Interviewer: The target is a hemerythrin-like domain-containing protein from Pirellulaceae.

Target sequence: MPDLQRLTDAAVTKLLTEHALLHDLLEEADRITAEGDSAEPLVLGLNELRDMMHDQFAKEECGGYLQETISIAPRYSSECEQLRLDHRLLLSDIDAMLDDLHHSPTEALATFHVRFRDFTTRYLNHEHHENAVVQKALEDDIGVGD

Starting minibinder: ESYLNQILDILVEIAAEEDDKEKIREIFDKEVDKFLEKNLGDSKKDKLIKERLKRNADKQLKYFLEFKEMLANQ

This is the structural model for those sequences.
Amino acid sequence: MPDLQRLTDAAVTKLLTEHALLHDLLEEADRITAEGDSAEPLVLGLNELRDMMHDQFAKEECGGYLQETISIAPRYSSECEQLRLDHRLLLSDIDAMLDDLHHSPTEALATFHVRFRDFTTRYLNHEHHENAVVQKALEDDIGVGD
Amino acid sequence: ESYLNQILDILVEIAAEEDDKEKIREIFDKEVDKFLEKNLGDSKKDKLIKERLKRNADKQLKYFLEFKEMLANQ
Repeated sequence: MPDLQRLTDAAVTKLLTEHALLHDLLEEADRITAEGDSAEPLVLGLNELRDMMHDQFAKEECGGYLQETISIAPRYSSECEQLRLDHRLLLSDIDAMLDDLHHSPTEALATFHVRFRDFTTRYLNHEHHENAVVQKALEDDIGVGD
Repeated sequence: ESYLNQILDILVEIAAEEDDKEKIREIFDKEVDKFLEKNLGDSKKDKLIKERLKRNADKQLKYFLEFKEMLANQ
């Protein structure tokens, strides 16, 4: 049974919106490739995603989830460091896709769907793992009644 | 700070003071239009960005109201 008191409308809405944005970008890449259109809308959308991710990751690392999780439940510090590494790898991946679209747009578009689907899987798995770690740390801190 | 996160903050602030879904929709649509016109111009690039942000804002609103209704029914 999910702990709905932990979740907020804003957190759920953000996750659902991120999911929809990721799917929209795949559809846009398919359309651009099929119609031979400019890749500019795809580049703009990827920049929007990157900016959202960067802002979110910074908040989690500098004073939010991850720092407080380690302080409350030090046994999760290795998992929190893996989550920080995931942030660097995900941002590096989207930067690389943007660079390739900029410098080699035809080749980047040809492989974009496969490359971005792999990225999407890793990003959504990261979000799920991060939520699970934070949830477990909070439950251990609050739920230790015994 | 990303535009998408700023738009979500607008929605949360409206919903903190208003419970009626149709009123939340009306206020949010107006505030998003104001936000987009304040931060972006009329170039082709800016028009594409506005279109994408508006589409995303509409999805934010849809999911927010659906989740709010789900919690109210529990």

Designer: Nothing here is measured; every structure and outcome is a computed prediction.

Interviewer: Is the S2Y and Y63E variant affinity-enhancing, affinity-reducing or neutral?

Designer: Strongly affinity-reducing, by prediction. In the parent, the best design so far, binder S2 rests against target D51, and Y63 in helix 3 against target L16 and T17. The variant has no reliable placement. Added bulk at 2 or a charge beside leucine could be responsible.

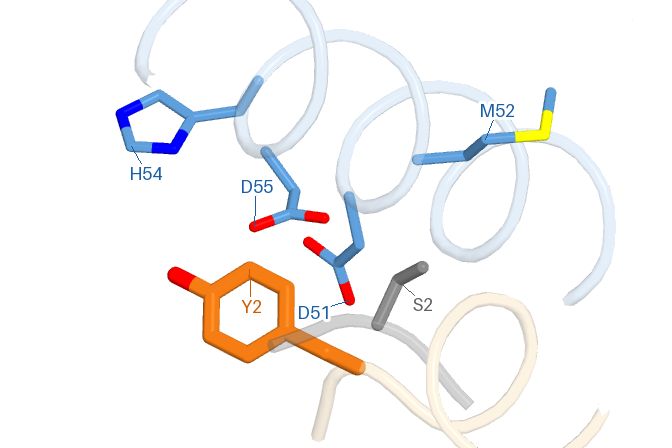
S2Y overlaid on the parent's pose near target D51 and D55, with the old side chain gray, the new one orange and target residues blue. Here and below, any dashes link polar atoms that lie close in one sampled model; a bond that most other predictions lack is treated as absent in the text.

Interviewer: What is the net effect of Y63H alone?

Designer: A predicted net loss, so the parent stays. Histidine is smaller and more polar than tyrosine and may cover target L16 and T17 less well in this parent, though its position is uncertain.

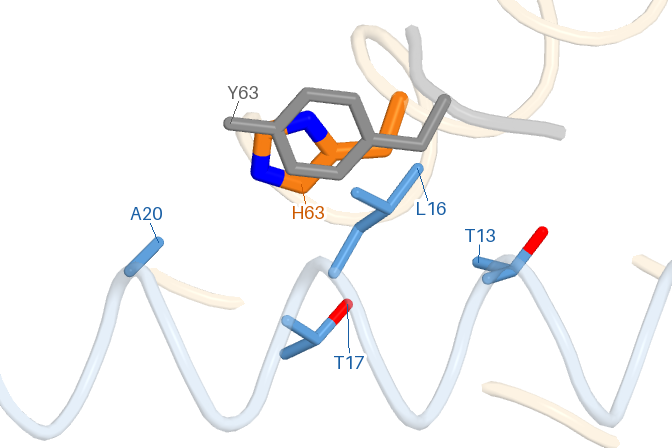
Y63H with target T13, L16, T17 and A20.

Interviewer: Would Q60K bind better or worse than the parent?

Designer: Much worse, as modelled. Binder Q60 in helix 3 lies against target T13 and T17. The variant's docking is unresolved, but I suspect those neutral threonines offer little to compensate a lysine's charge.

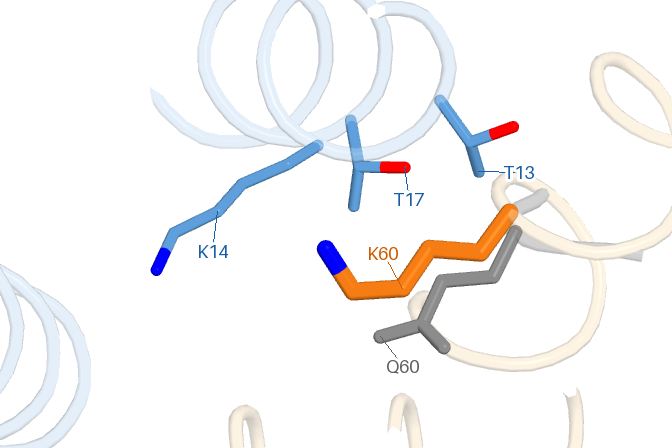
Q60K overlaid on the parent's pose near target T13, K14 and T17.

Interviewer: Your verdict on K59D: tighter, looser or the same?

Designer: Far looser in the prediction, with no dependable binding arrangement. Binder K59 in helix 3 forms a salt bridge with target D24, and aspartate probably turns that attraction into repulsion.

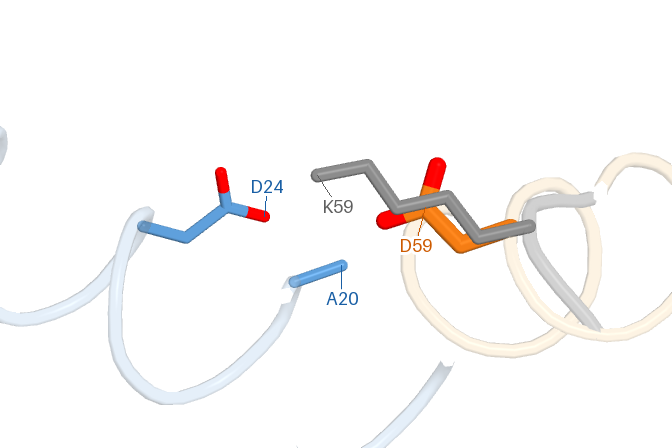
K59D with target A20 and D24.

Interviewer: Is binding lost with R52M and Y63F?

Designer: Yes, predicted binding declines sharply, and the complex becomes uncertain. Binder R52 in helix 3 pairs with target E28 and E48, which uncharged methionine cannot do. Phenylalanine keeps the ring at 63 but drops its hydroxyl. I suspect the salt bridges, but the edits aren't separated.

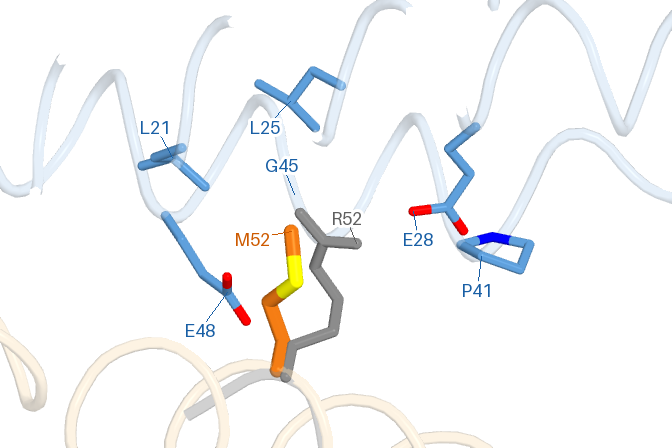
R52M overlaid on the parent's pose near target E28 and E48.

Interviewer: Do L48I and I49L compromise binding?

Designer: Yes, they are expected to. Both binder residues lean on target L44 from helix 3. The swap preserves hydrophobicity but moves the side-chain branches, so shape may matter. The new contacts are too uncertain to tell.

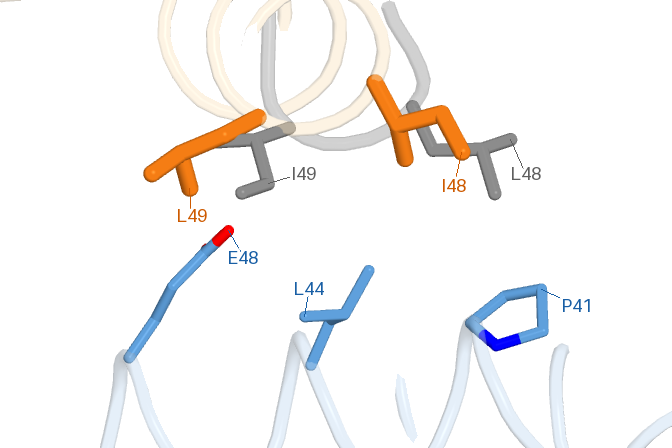
L48I and I49L with target P41, L44 and E48.

Interviewer: How would you classify Y63E with Q74R?

Designer: As strongly affinity-reducing in the model, with no clear docking. Q74, the binder's last residue, has no lasting contact with the target. Suspicion falls on replacing the ring beside target L16 with an acid, though Y63E never appears alone.

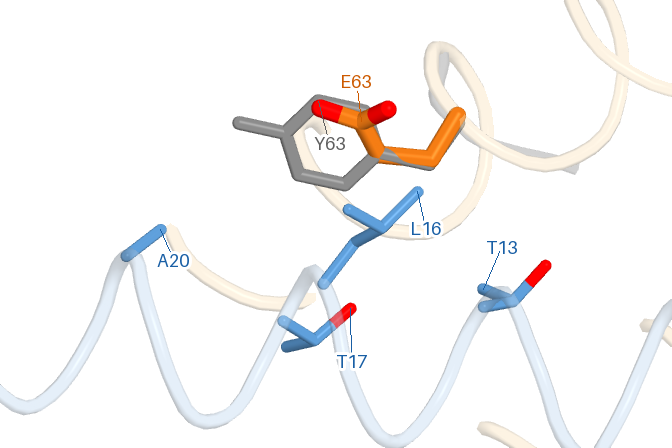
Y63E overlaid on the parent's pose near target L16 and T17.

Interviewer: What is the net effect of Q60L with Y63A?

Designer: A large computed loss. These binder positions together cover target T13, L16 and T17. Leucine removes an amide and alanine a whole ring, possibly leaving a gap, but the variant can't be placed well enough to check.

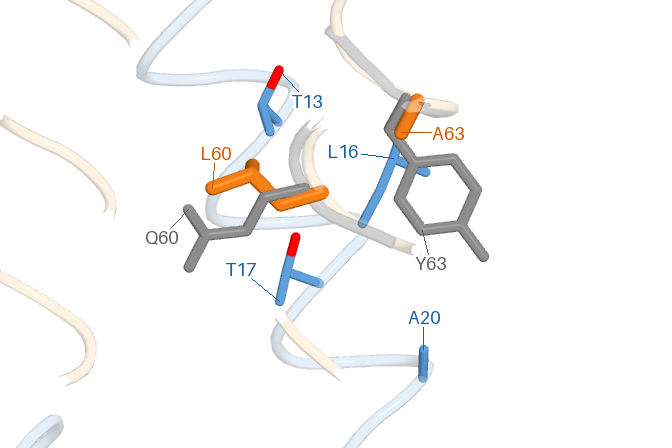
Q60L and Y63A overlaid on the parent's pose near target T13, L16 and T17.

Interviewer: Better or worse with L71F?

Designer: Predicted to be worse. Binder L71, near the end of helix 3, only grazes target D9, and the variant's placement is doubtful. So faint a contact doesn't explain the loss.

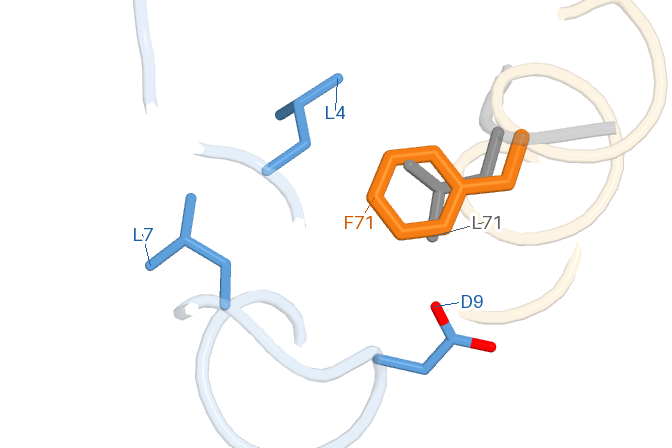
L71F overlaid on the parent's pose near target L4, L7 and D9.

Interviewer: Tighter, looser or the same for Y63I?

Designer: Much looser, as computed, and without a trustworthy structure. Isoleucine is hydrophobic, but short and branched near the backbone, so it may not reach across target L16 and T17 as a flat ring does.

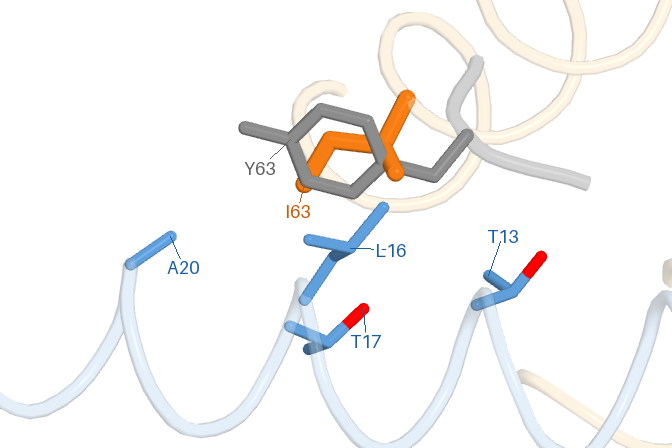
Y63I with target T13, L16, T17 and A20.

Interviewer: Is binding lost with N5D?

Designer: Yes, the model shows a steep decline and no settled complex. Binder N5 in helix 1 hydrogen-bonds to target D55. Aspartate has nearly the same shape, but lacks the donor group and probably repels that acid.

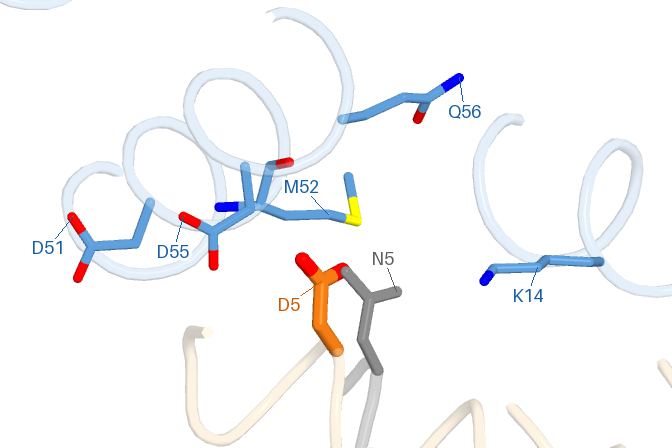
N5D with target D51, M52 and D55.

Interviewer: Does E1Q compromise binding?

Designer: No, it's a large predicted improvement and becomes the parent. Binder E1 forms a salt bridge with target K59 but also presses against the like-charged target D55. Neutral glutamine gives up the bridge and only brushes D55, so relief from repulsion seems to outweigh the lost pair. Elsewhere, binder K59 gains contact with target L21, while binder I49 leaves target L44.

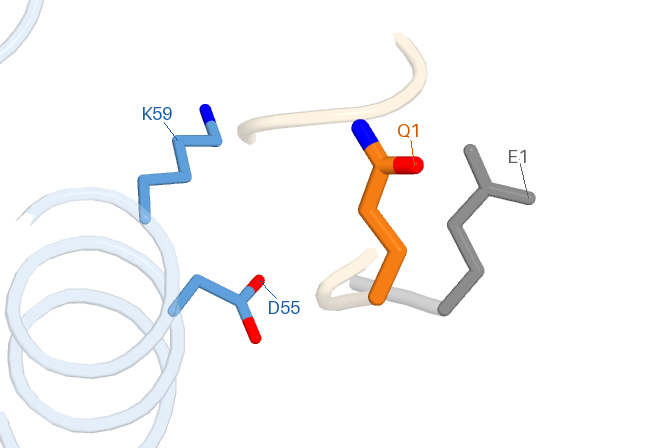
E1Q with target D55 and K59.

Interviewer: On that parent, how would you classify F64T?

Designer: Strongly affinity-reducing, the model says. Binder F64 in helix 3 sits against target T13. Threonine keeps that contact and adds a hydrogen bond to target T17, and binder V12 reaches target A10. However, binder L4 loses target L21 and binder L71 loses target T13. The ring's bulk may support the surrounding fit in a way one hydrogen bond cannot.

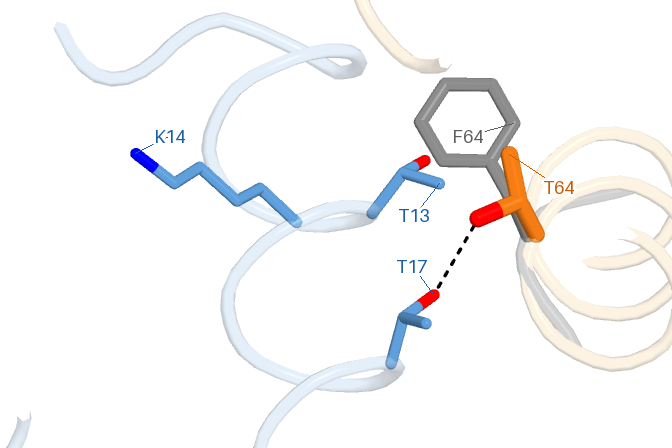
F64T with target T13, K14 and T17.

Interviewer: What is the net effect of S2T with D19Q?

Designer: A heavy predicted loss, leaving the docking unclear. Binder S2 now touches target D51 and hydrogen-bonds to target D55 through both backbone and side chain, a fit that threonine's extra methyl might disturb. Binder D19, in a loop, pairs with target R6, and glutamine removes its charge. Either edit could account for it.

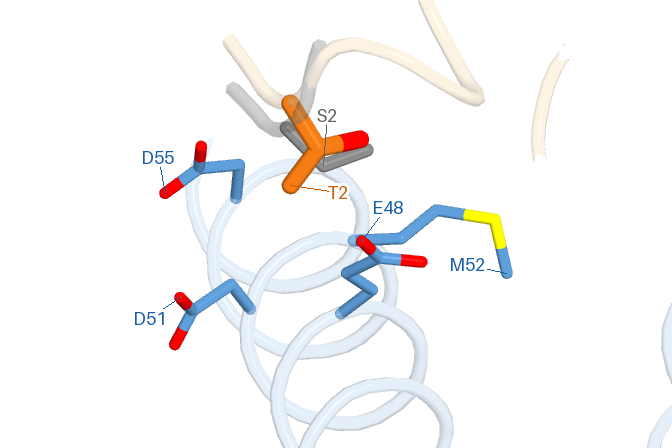
S2T with target D51, M52 and D55.

Interviewer: Would L71H bind better or worse?

Designer: Neither; it is modelled as about the same, and the parent stays. Binder L71 now lies against target D9, V12 and T13. Histidine contacts only D9 but hydrogen-bonds to it, which may offset the lost packing.

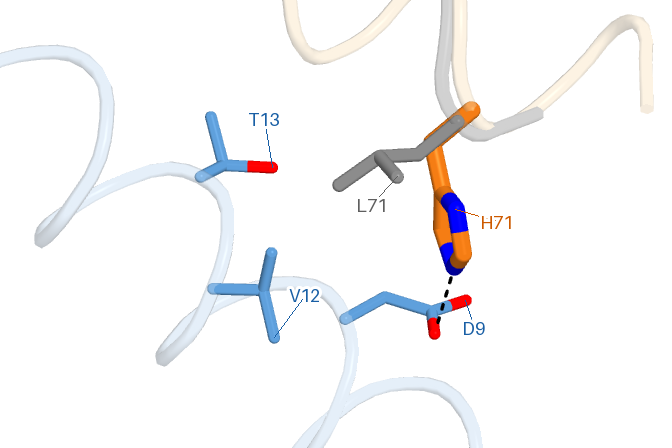
L71H with target D9, V12 and T13.

Interviewer: And your verdict on L71Q?

Designer: About the same predicted binding, so it isn't kept. Glutamine retains target D9 and V12 and lets go of T13. In this parent, the position appears to tolerate polar side chains.

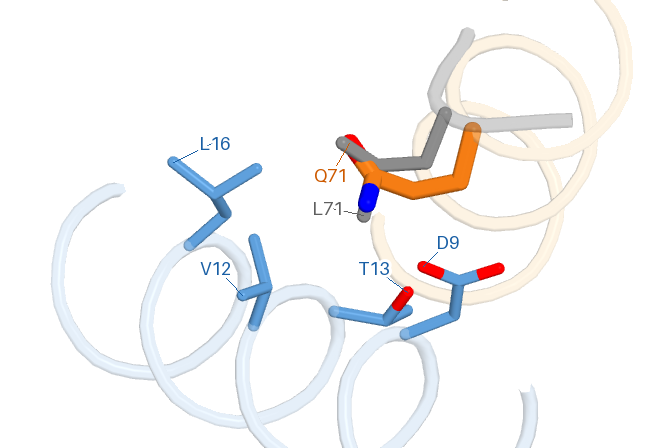
L71Q with target D9, V12, T13 and L16.

Interviewer: Is binding lost with Q60M and Y63H?

Designer: No, predicted binding improves, and both edits carry forward. Binder Q60 touches target T17 and L21, whereas methionine touches only L21, a suitably hydrophobic partner. Binder Y63 now lies on target A20 and D24, hydrogen-bonding to D24, and histidine keeps the A20 contact and that bond. Binder L4, N56 and K59 all lose contact with target L21.

Y63H alone is unfavorable in the starting design, where the ring has different neighbors. Either that changed setting or the methionine could make the difference, so neither edit gets sole credit.

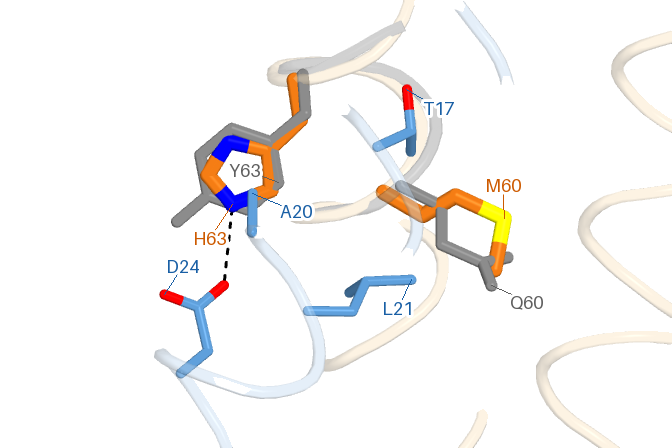
Q60M and Y63H with target T17, A20, L21 and D24.

Interviewer: Do F64Y and F67Y compromise this parent's binding?

Designer: No, they roughly match it in the prediction, and aren't kept. Binder position 64 retains target T13 and adds T17, while 67 stays on target L16, T17 and A20. The rings presumably do the work, as neither new hydroxyl shows a hydrogen bond to the target.

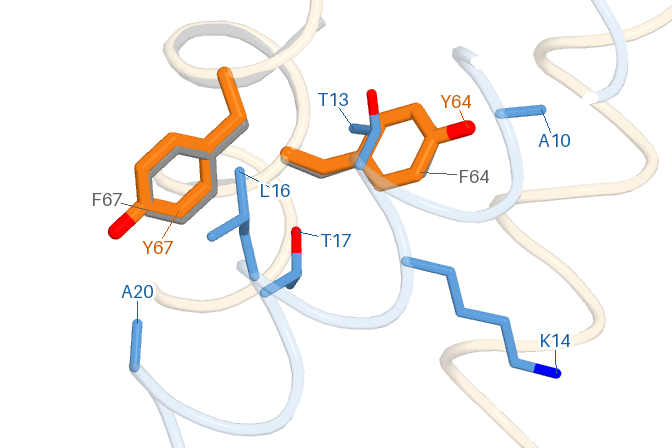
F64Y and F67Y with target T13, L16, T17 and A20.

Interviewer: How would you classify R52L with N56V?

Designer: Strongly affinity-reducing, as computed. Leucine at 52 still touches target E48 but loses target L44 and the salt bridges to E28 and E48. Binder N56 hydrogen-bonds to E48, whereas valine rests on target L21 and D24.

The binder also shifts. Its S2 loses a hydrogen bond to target D55, and its L8 trades target T17 and E18 for T13. New contacts from binder S2 to target M52 and binder L4 to target L21 apparently don't compensate. Together, the edits probably strip the acidic patch of its polar partners.

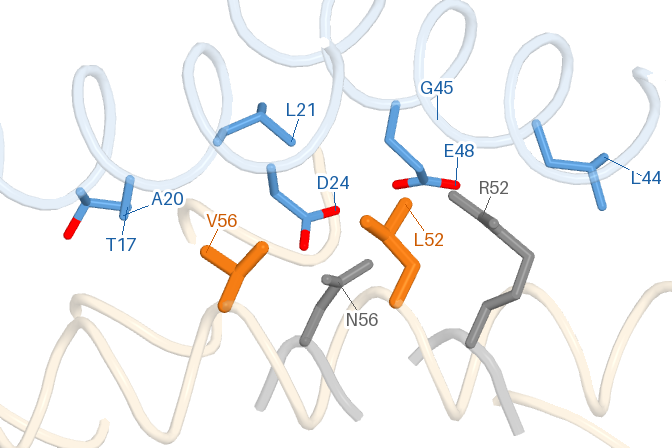
R52L and N56V with target L21, D24, L44 and E48.

Interviewer: Which design comes out best overall?

Designer: The one carrying E1Q, Q60M and Y63H. It is predicted to bind far better than the start, with a confidently modelled interface.

Final sequence: QSYLNQILDILVEIAAEEDDKEKIREIFDKEVDKFLEKNLGDSKKDKLIKERLKRNADKMLKHFLEFKEMLANQ

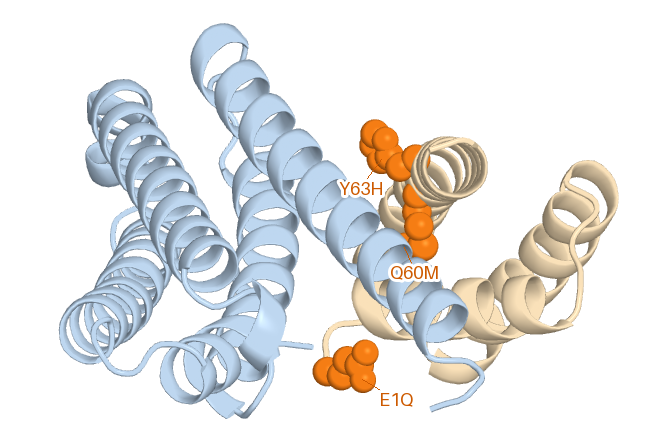
The final complex, with the target pale blue, the binder pale orange and the changed side chains as orange spheres.

Interviewer: What does this target want from a binder?

Designer: The predictions favor positive or neutral polar partners for its acids. Binder R52 and R55 pair with target E28, R52 and N56 engage target E48, and S2 and N5 hydrogen-bond to target D55, with a neutral residue preferred at binder position 1.

Between the charges, they favor well-fitted packing: binder L4 on target M52, L48 and I49 on target L44, and M60 on target L21, accompanied by H63 bonding to target D24. Aromatic rings at binder 64 and 67 cover target T13, L16, T17 and A20. Position 71 is more forgiving, taking leucine, histidine or glutamine in the E1Q background.

The models argue against acids at binder 1, 5 and 59, lysine at 60, and losing the ring at 63 or 64. Both variants that replace R52 with a hydrophobic residue also fare poorly in the predictions, though each carries a second edit.